# Shaping a minibinder against a SnoaL-like protein

The target is a SnoaL-like domain-containing protein from Actinomycetes, and the sequence used here may be just one domain of it. The binding site spans strands, adjoining helices, loops and the C-terminal tail, with a mixture of aromatic, charged and glycine-rich patches.

Target sequence: MNDSDAIVATALDYFEGWYDADLARVDRALHPQLAKRHAARVSGHDPGVTTKERLLELVRGGGGAEDKTQDPIEVAVVDIHHDIAAAVVRSAQYREYLHLLRTADGRWEIVNAFWQFTDPDQALPE

The starting minibinder has 66 residues in three helices: VSLRRLNRRIIYLYSAADTSSDPAEIVRQARAVLAELRASKEDHPRQIALAERLLDRAEERLRRAR

Predicted structure:
């Protein structure tokens, strides 16, 4: 499997795992020091940061499964440089910009995720 | 308010709860989501459990800030 395919596989483990409430898939896709930052536009609030632990808690509770649809998940690998990579993931509900790190055993793990709902007004309070 | 919209509010609040500069606002919003879930005719036990955990953490953070 070439690096591009391995990065796509990690991104799909993350997104499909999220929608399927598959804790093992999400867990292996994420670096232990994941920083997942939401680009929220809410008066008086800064974008929040979610840790791997908190994201896995959401997965266990089925947070992603509630919005699962038949719409495709699209992954675009933007750049690969030795041990680092950038990718974009698009689904019906999310747009996410990912930074990935090659692991010592040759897999890829997500270290940063910067994301927004595709319709940001649907989730936020007034 | 639809379950989908409430679920997305939970996802948003999880992204903000540990790092927000305004933990009292997170508590207020978590309580509002939980109240709406509990008022629903349909039972939503998984979303209620998530909202309860979120609220507990936000309240603990607020106590530590004071």
């Amino acid at each position: 499997m070439n690096d591009s395919d391995a990065i796509v596989a990690t991104a799909l483990d993350y997104f499909e795992g999220w929608y399927d409430a598959d804790l093992a898939r999400v867990d292996r896709a994420l670096h232990p020091q994941l920083a997942k930052r939401h680009a929220a536009r809410v008066s008086g609030h800064d974008p929040g940061v979610t840790t791997k632990e908190r994201l896995l808690e959401l997965v266990r509770g089925g947070g992603g499964a509630e919005d699962k649809t038949q719409d495709p998940i699209e992954v675009a690998v933007v750049d690969i440089h030795h041990d680092i990579a950038a990718a974009v993931v698009r689904s019906a509900q999310y747009r996410e910009y990912l930074h990935l790190l090659r692991t010592a055993d040759g897999r890829w793990e997500i270290v940063n995720a910067f994301w927004q709902f595709t319709d940001p007004d649907q989730a936020l309070p007034e | 308010v639809s379950l989908r919209r409430l679920n997305r509010r939970i996802i948003y609040l999880y992204s903000a709860a540990d790092t927000s500069s305004d933990p009292a606002e997170i508590v207020r919003q978590a309580r509002a989501v939980l109240a709406e879930l509990r008022a629903s005719k349909e039972d939503h036990p998984r979303q209620i459990a998530l909202a309860e955990r979120l609220l507990d953490r936000a309240e603990e953070r607020l106590r530590r800030a004071r």

Every structure and outcome here comes from computer prediction, with nothing measured at the bench. Each trial makes substitutions in the parent sequence, meaning the best design up to that point.

## The target's Arg54 and Leu58

Trial 1 changes the binder's Asp18 to Asn. This aspartate sits in the loop after helix 1 and forms a salt bridge with the target's Arg54. The variant is predicted to fall far short of the parent sequence, and the model cannot place it reliably. Asparagine is similar in size but neutral, so the lost charge is the likely cause.

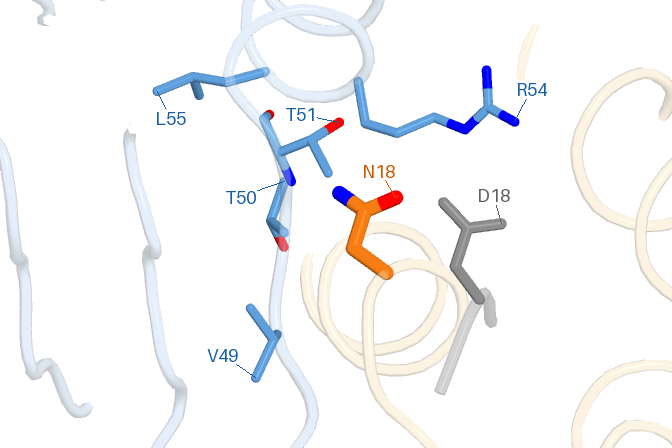
Asp18 to Asn, overlaid on the parent's pose near the target's Arg54, with the old side chain gray, the new one orange and target residues blue. Only one of the repeated predictions is pictured each time, with dashes for its possible hydrogen bonds; a bond that most other predictions lack is treated as absent in the text.

Trial 2 changes Leu50 to Glu in binder helix 3, where leucine rests against the target's Leu58 and Gly61. The binder is expected to bind much less tightly, and no convincing complex emerges. Covering this nonpolar patch with a carboxylate probably costs hydration without supplying a charged partner.

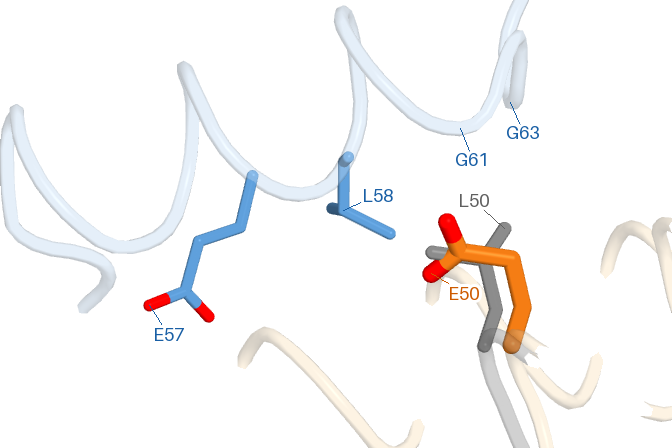
Leu50 to Glu beside the target's Glu57, Leu58 and Gly61.

## The aromatic patch and the tail

Trial 3 combines Arg5 to Gln, Arg9 to Phe, Tyr12 to Leu and Arg46 to Lys. The binder's Arg5 hydrogen-bonds to the target's Gln122 backbone, Arg9 grazes Ala123, Tyr12 meets His38, Ala40 and Leu124, and Arg46 lies against Gly61. Together, the changes leave predicted affinity about the same, so the parent stays.

Phe9 now contacts the target's Leu124 and Pro125, and Leu12 reaches Val42, Trp115 and Phe117. Those gains may be offset by the loss of hydrogen bonds from position 5 and from the binder's Tyr14 to the target's Glu57.

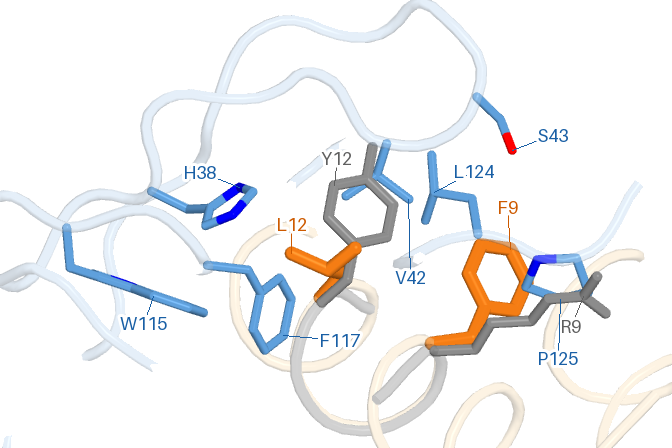
Tyr12 to Leu and Arg9 to Phe near the target's His38, Phe117, Leu124 and Pro125.

Trial 4 pairs Tyr12 to Leu with Ile11 to Val, Gln29 to Phe and Leu50 to Tyr. The binder's Ile11 nestles against the target's Trp18, Trp115 and Phe117, Gln29 touches Pro125, and Leu50 covers Leu58. The result is much weaker predicted binding, with no dependable placement. Valine may underfill the aromatic patch, or tyrosine may crowd the target's helix, but this trial cannot separate the causes.

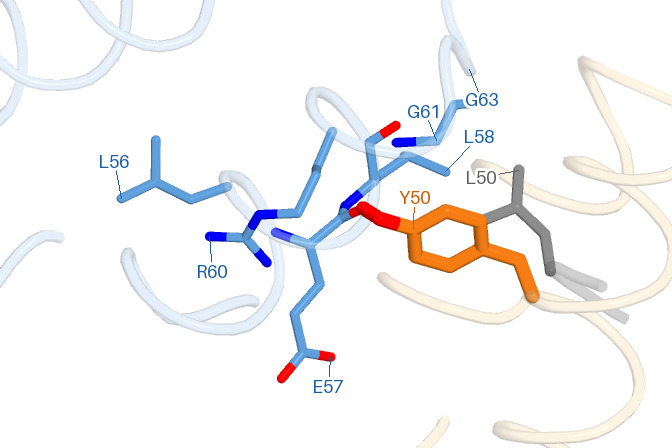
Leu50 to Tyr near the target's Glu57, Leu58 and Gly61.

## The charged edges

Trial 5 makes Leu3 to Asp, Arg5 to Gln and Asp18 to Leu. The original binder residues contact the target's Glu66, Gln122 and Arg54, respectively. These substitutions should make binding far weaker, according to a model that finds no reliable arrangement. Losing the Asp18 charge could be enough, and Asp3 might also repel the target's Glu66.

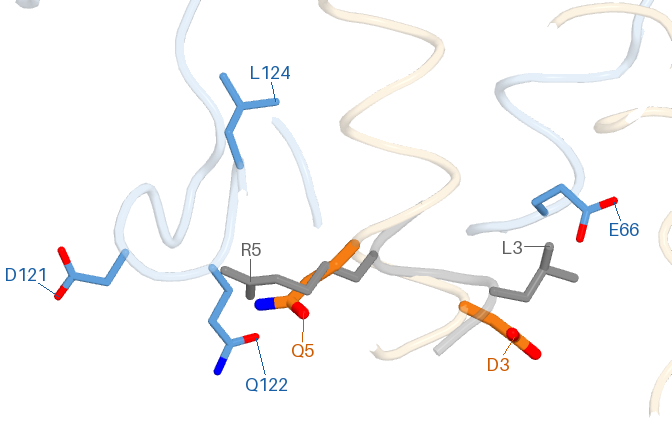
Arg5 to Gln and Leu3 to Asp, with the target's Gln122 and Glu66.

Trial 6 changes the binder's Arg57 to Glu. This helix 3 arginine bridges to the target's Glu57 while lying close to the like-charged Arg54. In the prediction, the variant behaves as a severely compromised binder.

The new glutamate bridges to the target's Arg54 but now faces the negative Glu57, which also loses its hydrogen bond from the binder's Tyr14. The two pairings are apparently not interchangeable, perhaps because the binder's Asp18 already serves Arg54.

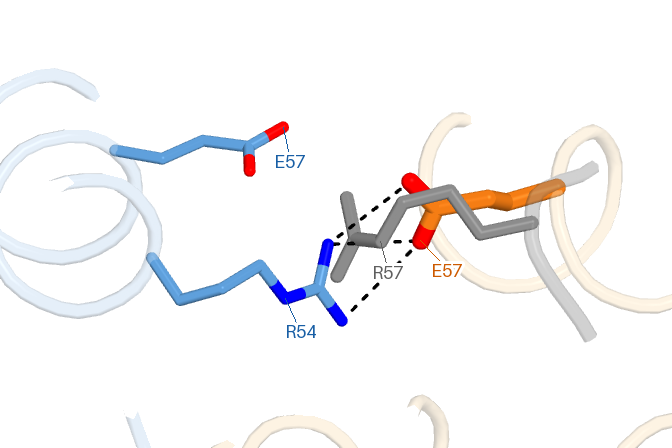
Binder Arg57 to Glu beside the target's Arg54 and Glu57.

Trial 7 brings Leu3 to Ile, Arg5 to Glu, Glu25 to Ser and Gln47 to Tyr. The binder's Leu3 leans on the target's Glu66, Gln47 brushes it, Arg5 bonds to Gln122, and Glu25 has no consistent partner. Predicted binding parallels the parent sequence, which is retained. Ile3 keeps its contact, Tyr47 only skims the surface, and Glu5 and Ser25 engage nothing steadily, suggesting that the Arg5 hydrogen bond is dispensable.

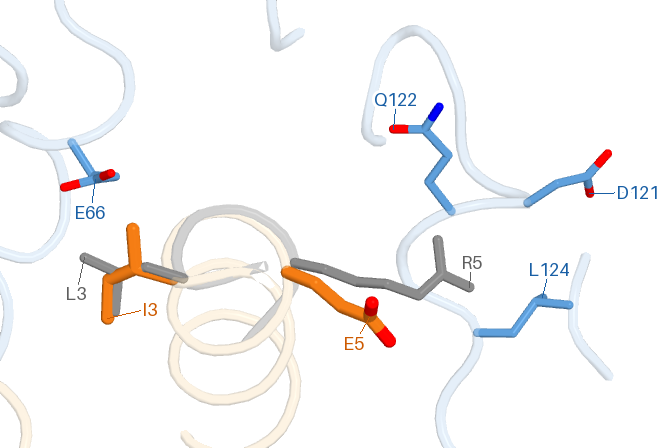
Arg5 to Glu and Leu3 to Ile, with the target's Gln122 and Glu66.

## Along helix 1 and its loop

Trial 8 tests Tyr12 to Leu alone, replacing the binder ring that meets the target's His38, Ala40 and Leu124. The binder is expected to bind more tightly, and this becomes the parent sequence. Leu12 contacts the target's His38, Phe117 and Ala123. A compact, branched side chain probably fits here better than a rigid phenol, a benefit that companion substitutions may have masked earlier.

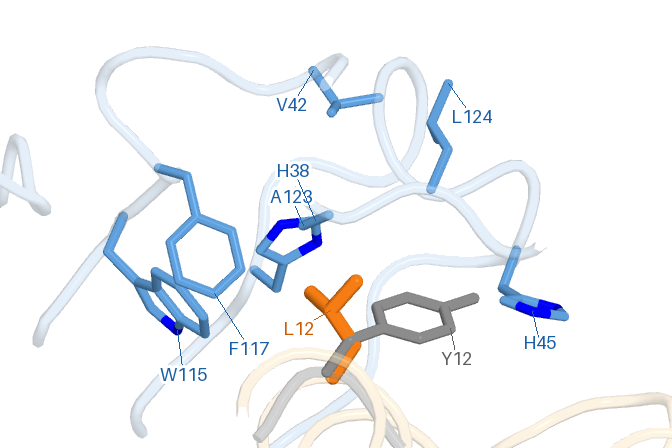
Tyr12 to Leu among the target's His38, Phe117, Ala123 and Leu124.

Trial 9 combines Arg9 to Pro, Tyr14 to Lys and Arg46 to Glu. The binder's Arg9 skims the target's tail, Arg46 touches Gly61, and Tyr14 lies across Arg54, Glu57 and Leu58, hydrogen-bonding to Glu57. The set sharply lowers predicted affinity and leaves the binding geometry uncertain. Proline could disrupt helix 1, while lysine removes a broad ring and brings positive charge near the target's Arg54.

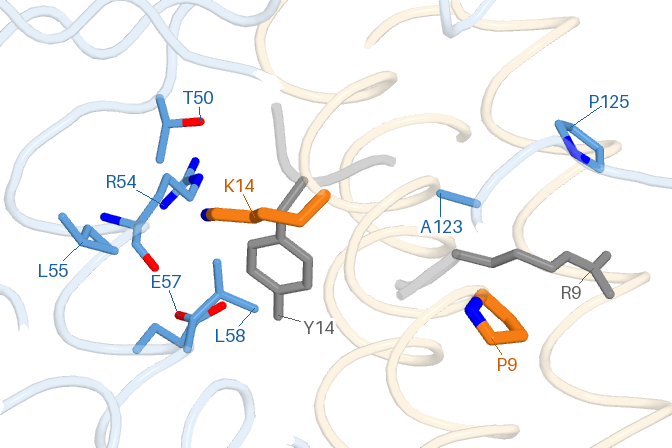
Tyr14 to Lys and Arg9 to Pro, overlaid on the parent's pose near the target's Arg54, Glu57 and Pro125.

Trial 10 changes the binder's Asp18 to Arg, replacing the salt-bridge partner of the target's Arg54. This produces far weaker predicted binding and no credible complex. As with asparagine, the bridge becomes impossible, and arginine likely adds repulsion.

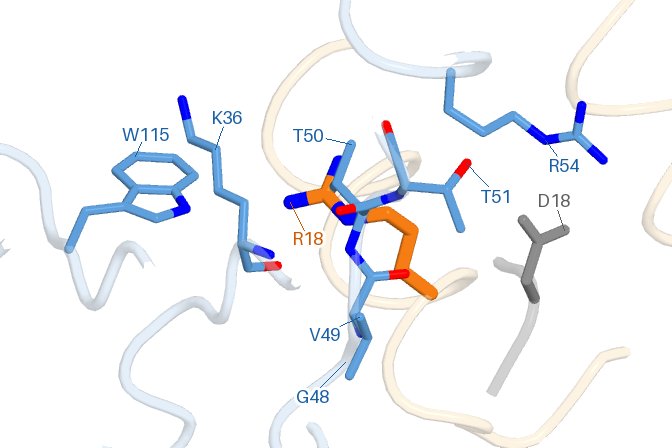
Asp18 to Arg, overlaid on the parent's pose near the target's Thr50 and Arg54.

## The target's His45 loop and glycine-rich stretch

Trial 11 changes Glu25 to Lys in binder helix 2, where glutamate only grazes the target's His45. The substitution should make binding tighter in the model, and it is carried forward.

Lys25 lies against the target's His45 and hydrogen-bonds to the Gly44 backbone. The binder's Ala16 also meets His45, while Arg5 releases Gln122. Lysine can donate a hydrogen bond to a backbone carbonyl, as glutamate cannot, and probably suits the nearby target Asp46 better too.

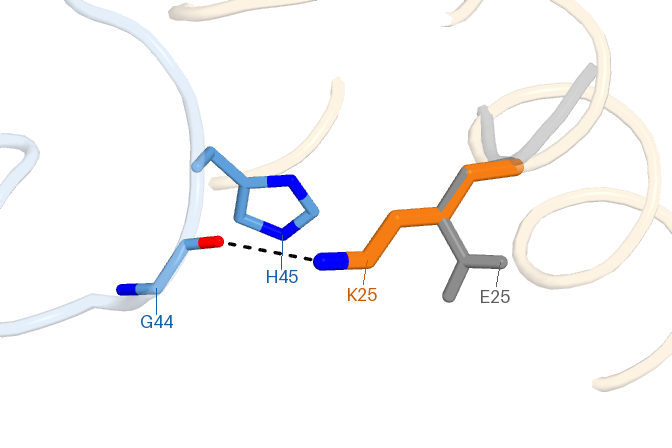
Glu25 to Lys beside the target's Gly44 and His45.

Trial 12 makes Leu13 to Val, Ser15 to Ala, Ser21 to Pro and Arg46 to Lys. The binder's Leu13 brushes the target's His45, Ser15 sits loosely near His38 and Val49, Ser21 hydrogen-bonds to Asp46, and Arg46 touches Gly61. The variant is predicted to be an improved binder and becomes the parent sequence.

Ala15 settles against the target's His38, with a backbone hydrogen bond to Val49. Val13 and Lys46 make only light contact, and Pro21 has no steady partner. The binder's Arg4 and Arg5 engage the target's tail as Asn7 lets go of Gly63 and Glu66. Alanine may seat helix 1 better and proline may stiffen the loop, but neither is tested alone.

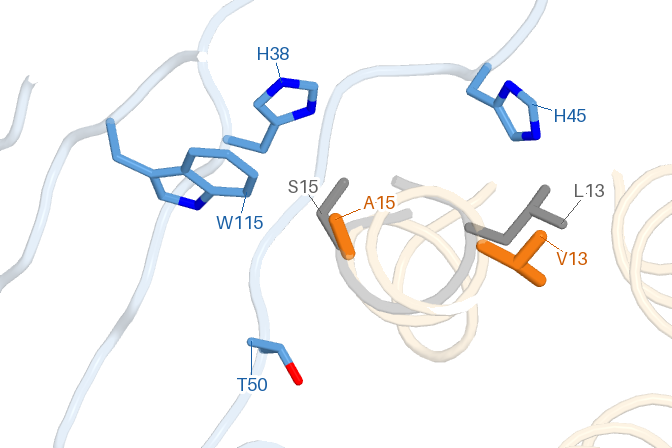
Ser15 to Ala and Leu13 to Val near the target's His38, His45 and Thr50.

Trial 13 combines Val27 to Ile, Gln47 to Lys and Ala65 to Gln. Of these binder residues, only Gln47 has a steady contact, a hydrogen bond to the target's Gly61 backbone. The variant's predicted binding outperforms the parent sequence, and all three substitutions are kept.

Lys47 bonds to the target's Gly61 and Gly62 backbones and bridges to Glu66. The binder's Asn7 regains Gly63 and Glu66, although Arg8 loses a bond to Gln122. Lysine's amine suits this mix of carbonyls and acid, but Ile27 and Gln65 could contribute from outside the interface.

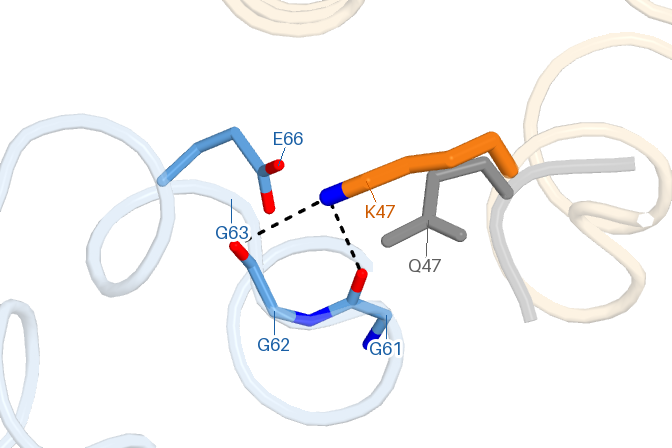
Gln47 to Lys beside the target's Gly61, Gly62 and Glu66.

## The ends and middle of helix 1

Trial 14 changes the binder's Leu3 to Tyr, at its contact with the target's Glu66. The binder is expected to bind less tightly. Tyr3 still touches Glu66, and the binder's Ser20 and Lys25 gain contacts with Asp46. However, its Arg4 pulls away from Asp67 and Pro125, and Arg5 from Leu124, so the larger ring may unseat this end of the helix.

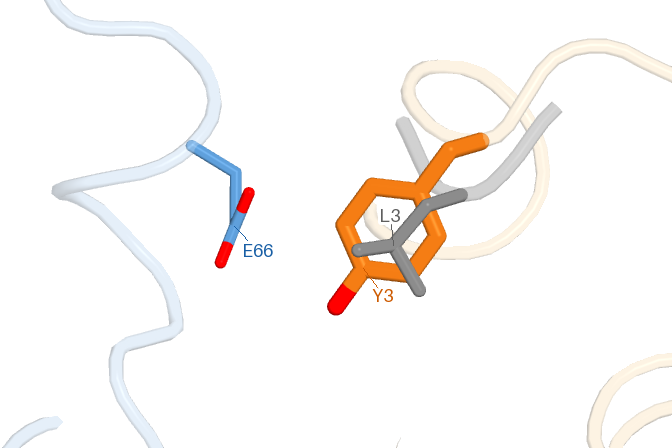
Leu3 to Tyr beside the target's Glu66.

Trial 15 makes Ile11 to Met, Leu12 to Ala, Thr19 to Asn and Leu50 to Phe. The binder's Ile11 touches the target's Trp18, Leu12 sits among Val42, His45, Phe117 and Leu124, Thr19 bonds to the Val49 backbone, and Leu50 covers Leu58. Together they greatly lower predicted affinity, leaving no trustworthy structure of the pair. Reshaping several nonpolar contacts at once probably spoils the fit, though the individual costs are unknown.

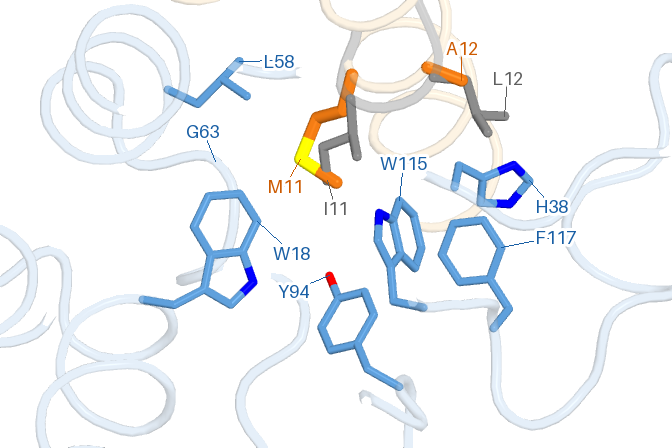
Ile11 to Met and Leu12 to Ala near the target's Trp18, His38, Trp115 and Phe117.

Trial 16 combines Ala15 to Pro, Thr19 to Asn and Leu50 to Tyr. The binder's Ala15 and Thr19 both hydrogen-bond to the target's Val49 backbone, and Leu50 meets Glu57, Leu58 and Gly61. What this produces is much weaker predicted binding.

Asn19 preserves its bond, but Pro15 exchanges the target's His38 and Val49 for Thr50. Tyr50 bonds to the Glu57 and Gly61 backbones while leaving Leu58, and the binder's Arg8 loses its bridge to Asp67. Backbone distortion by proline and poorer nonpolar packing are both plausible causes.

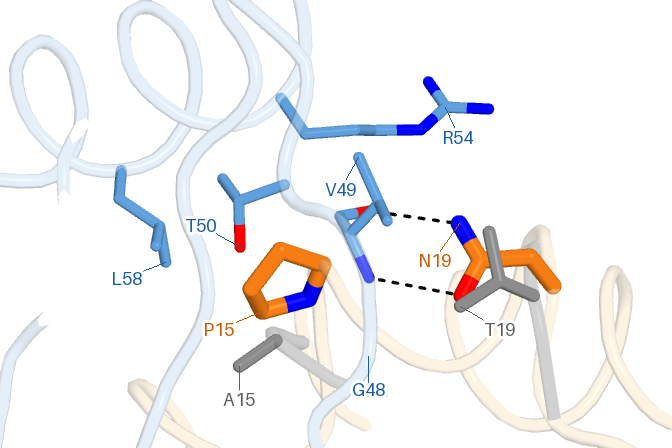
Ala15 to Pro and Thr19 to Asn near the target's Val49 and Thr50, with the old binder overlaid on the new pose.

Trial 17 changes the binder's Asp18 to Gln, again at the salt bridge with the target's Arg54. This should make binding far weaker, and the prediction yields no reliable placement. A longer neutral amide seems no better at replacing the charge than asparagine.

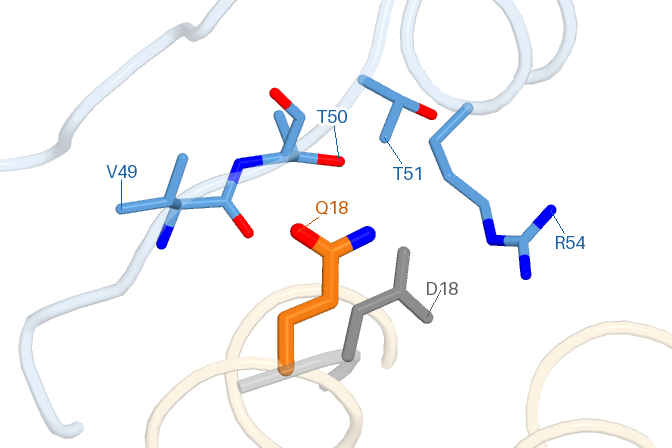
Asp18 to Gln, overlaid on the parent's pose near the target's Val49 and Arg54.

Trial 18 makes Leu12 to Met, Val13 to Ile, Gln29 to Ile and Lys47 to His. The binder's Leu12 fills the patch by the target's Phe117, Val13 and Gln29 brush His45, and Lys47 holds Gly61, Gly62 and Glu66. The variant is predicted to be a weaker binder, and the parent stays.

The binder shifts, with Met12 touching the target's His38, Phe117 and Leu124, and Ile13 also meeting Leu124. His47 merely grazes Glu66. Losing the lysine's bonds may explain the decline, though the shift alters contacts throughout helix 1.

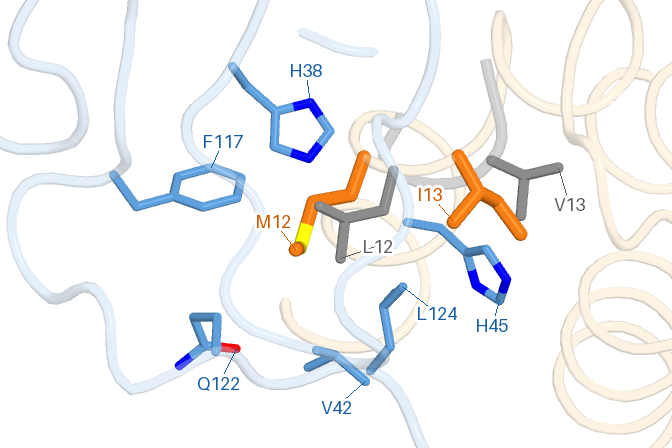
Leu12 to Met and Val13 to Ile near the target's His38, Phe117 and Leu124.

## The whole interface

The best design overall comes from trial 13: VSLRRLNRRIILVYAAADTSPDPAKIIRQARAVLAELRASKEDHPKKIALAERLLDRAEERLRRQR

It carries Tyr12 to Leu, Leu13 to Val, Ser15 to Ala, Ser21 to Pro, Glu25 to Lys, Val27 to Ile, Arg46 to Lys, Gln47 to Lys and Ala65 to Gln. Its interface is confidently modelled, and its predicted binding is far better than the starting design's.

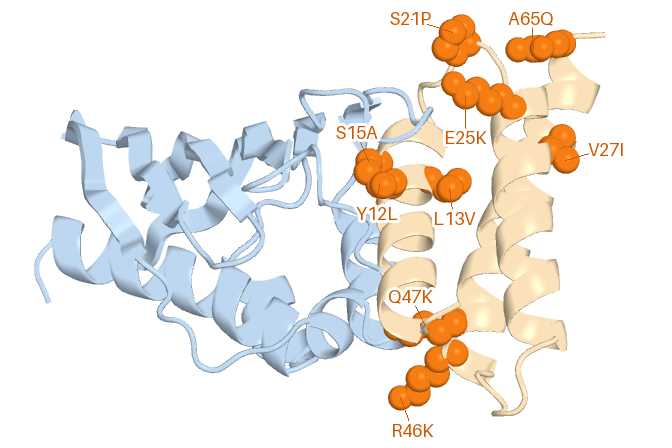
The final complex, with the target pale blue, the binder pale orange and side chains that differ from the start as orange spheres.

The predictions favor a nonpolar center ringed by well-matched charges. Single substitutions support Asp18 opposite the target's Arg54, Arg57 opposite its Glu57, Lys25 at its Gly44 to Asp46 loop, and leucines at binder positions 12 and 50, against Phe117 and Leu58 respectively. Evidence from combined changes is less direct, but favors Ile11 against the target's Trp18, Tyr14 across its Glu57 and Leu58, a small Ala15 by its His38, and Lys47 at its Gly61, Gly62 and Glu66.

The predictions argue against removing the negative charge at binder position 18, placing glutamate at 50 or 57, or using tyrosine at 3 or 12. Prolines in helix 1 and aromatic rings at position 50 also look risky, although they appear only alongside other substitutions.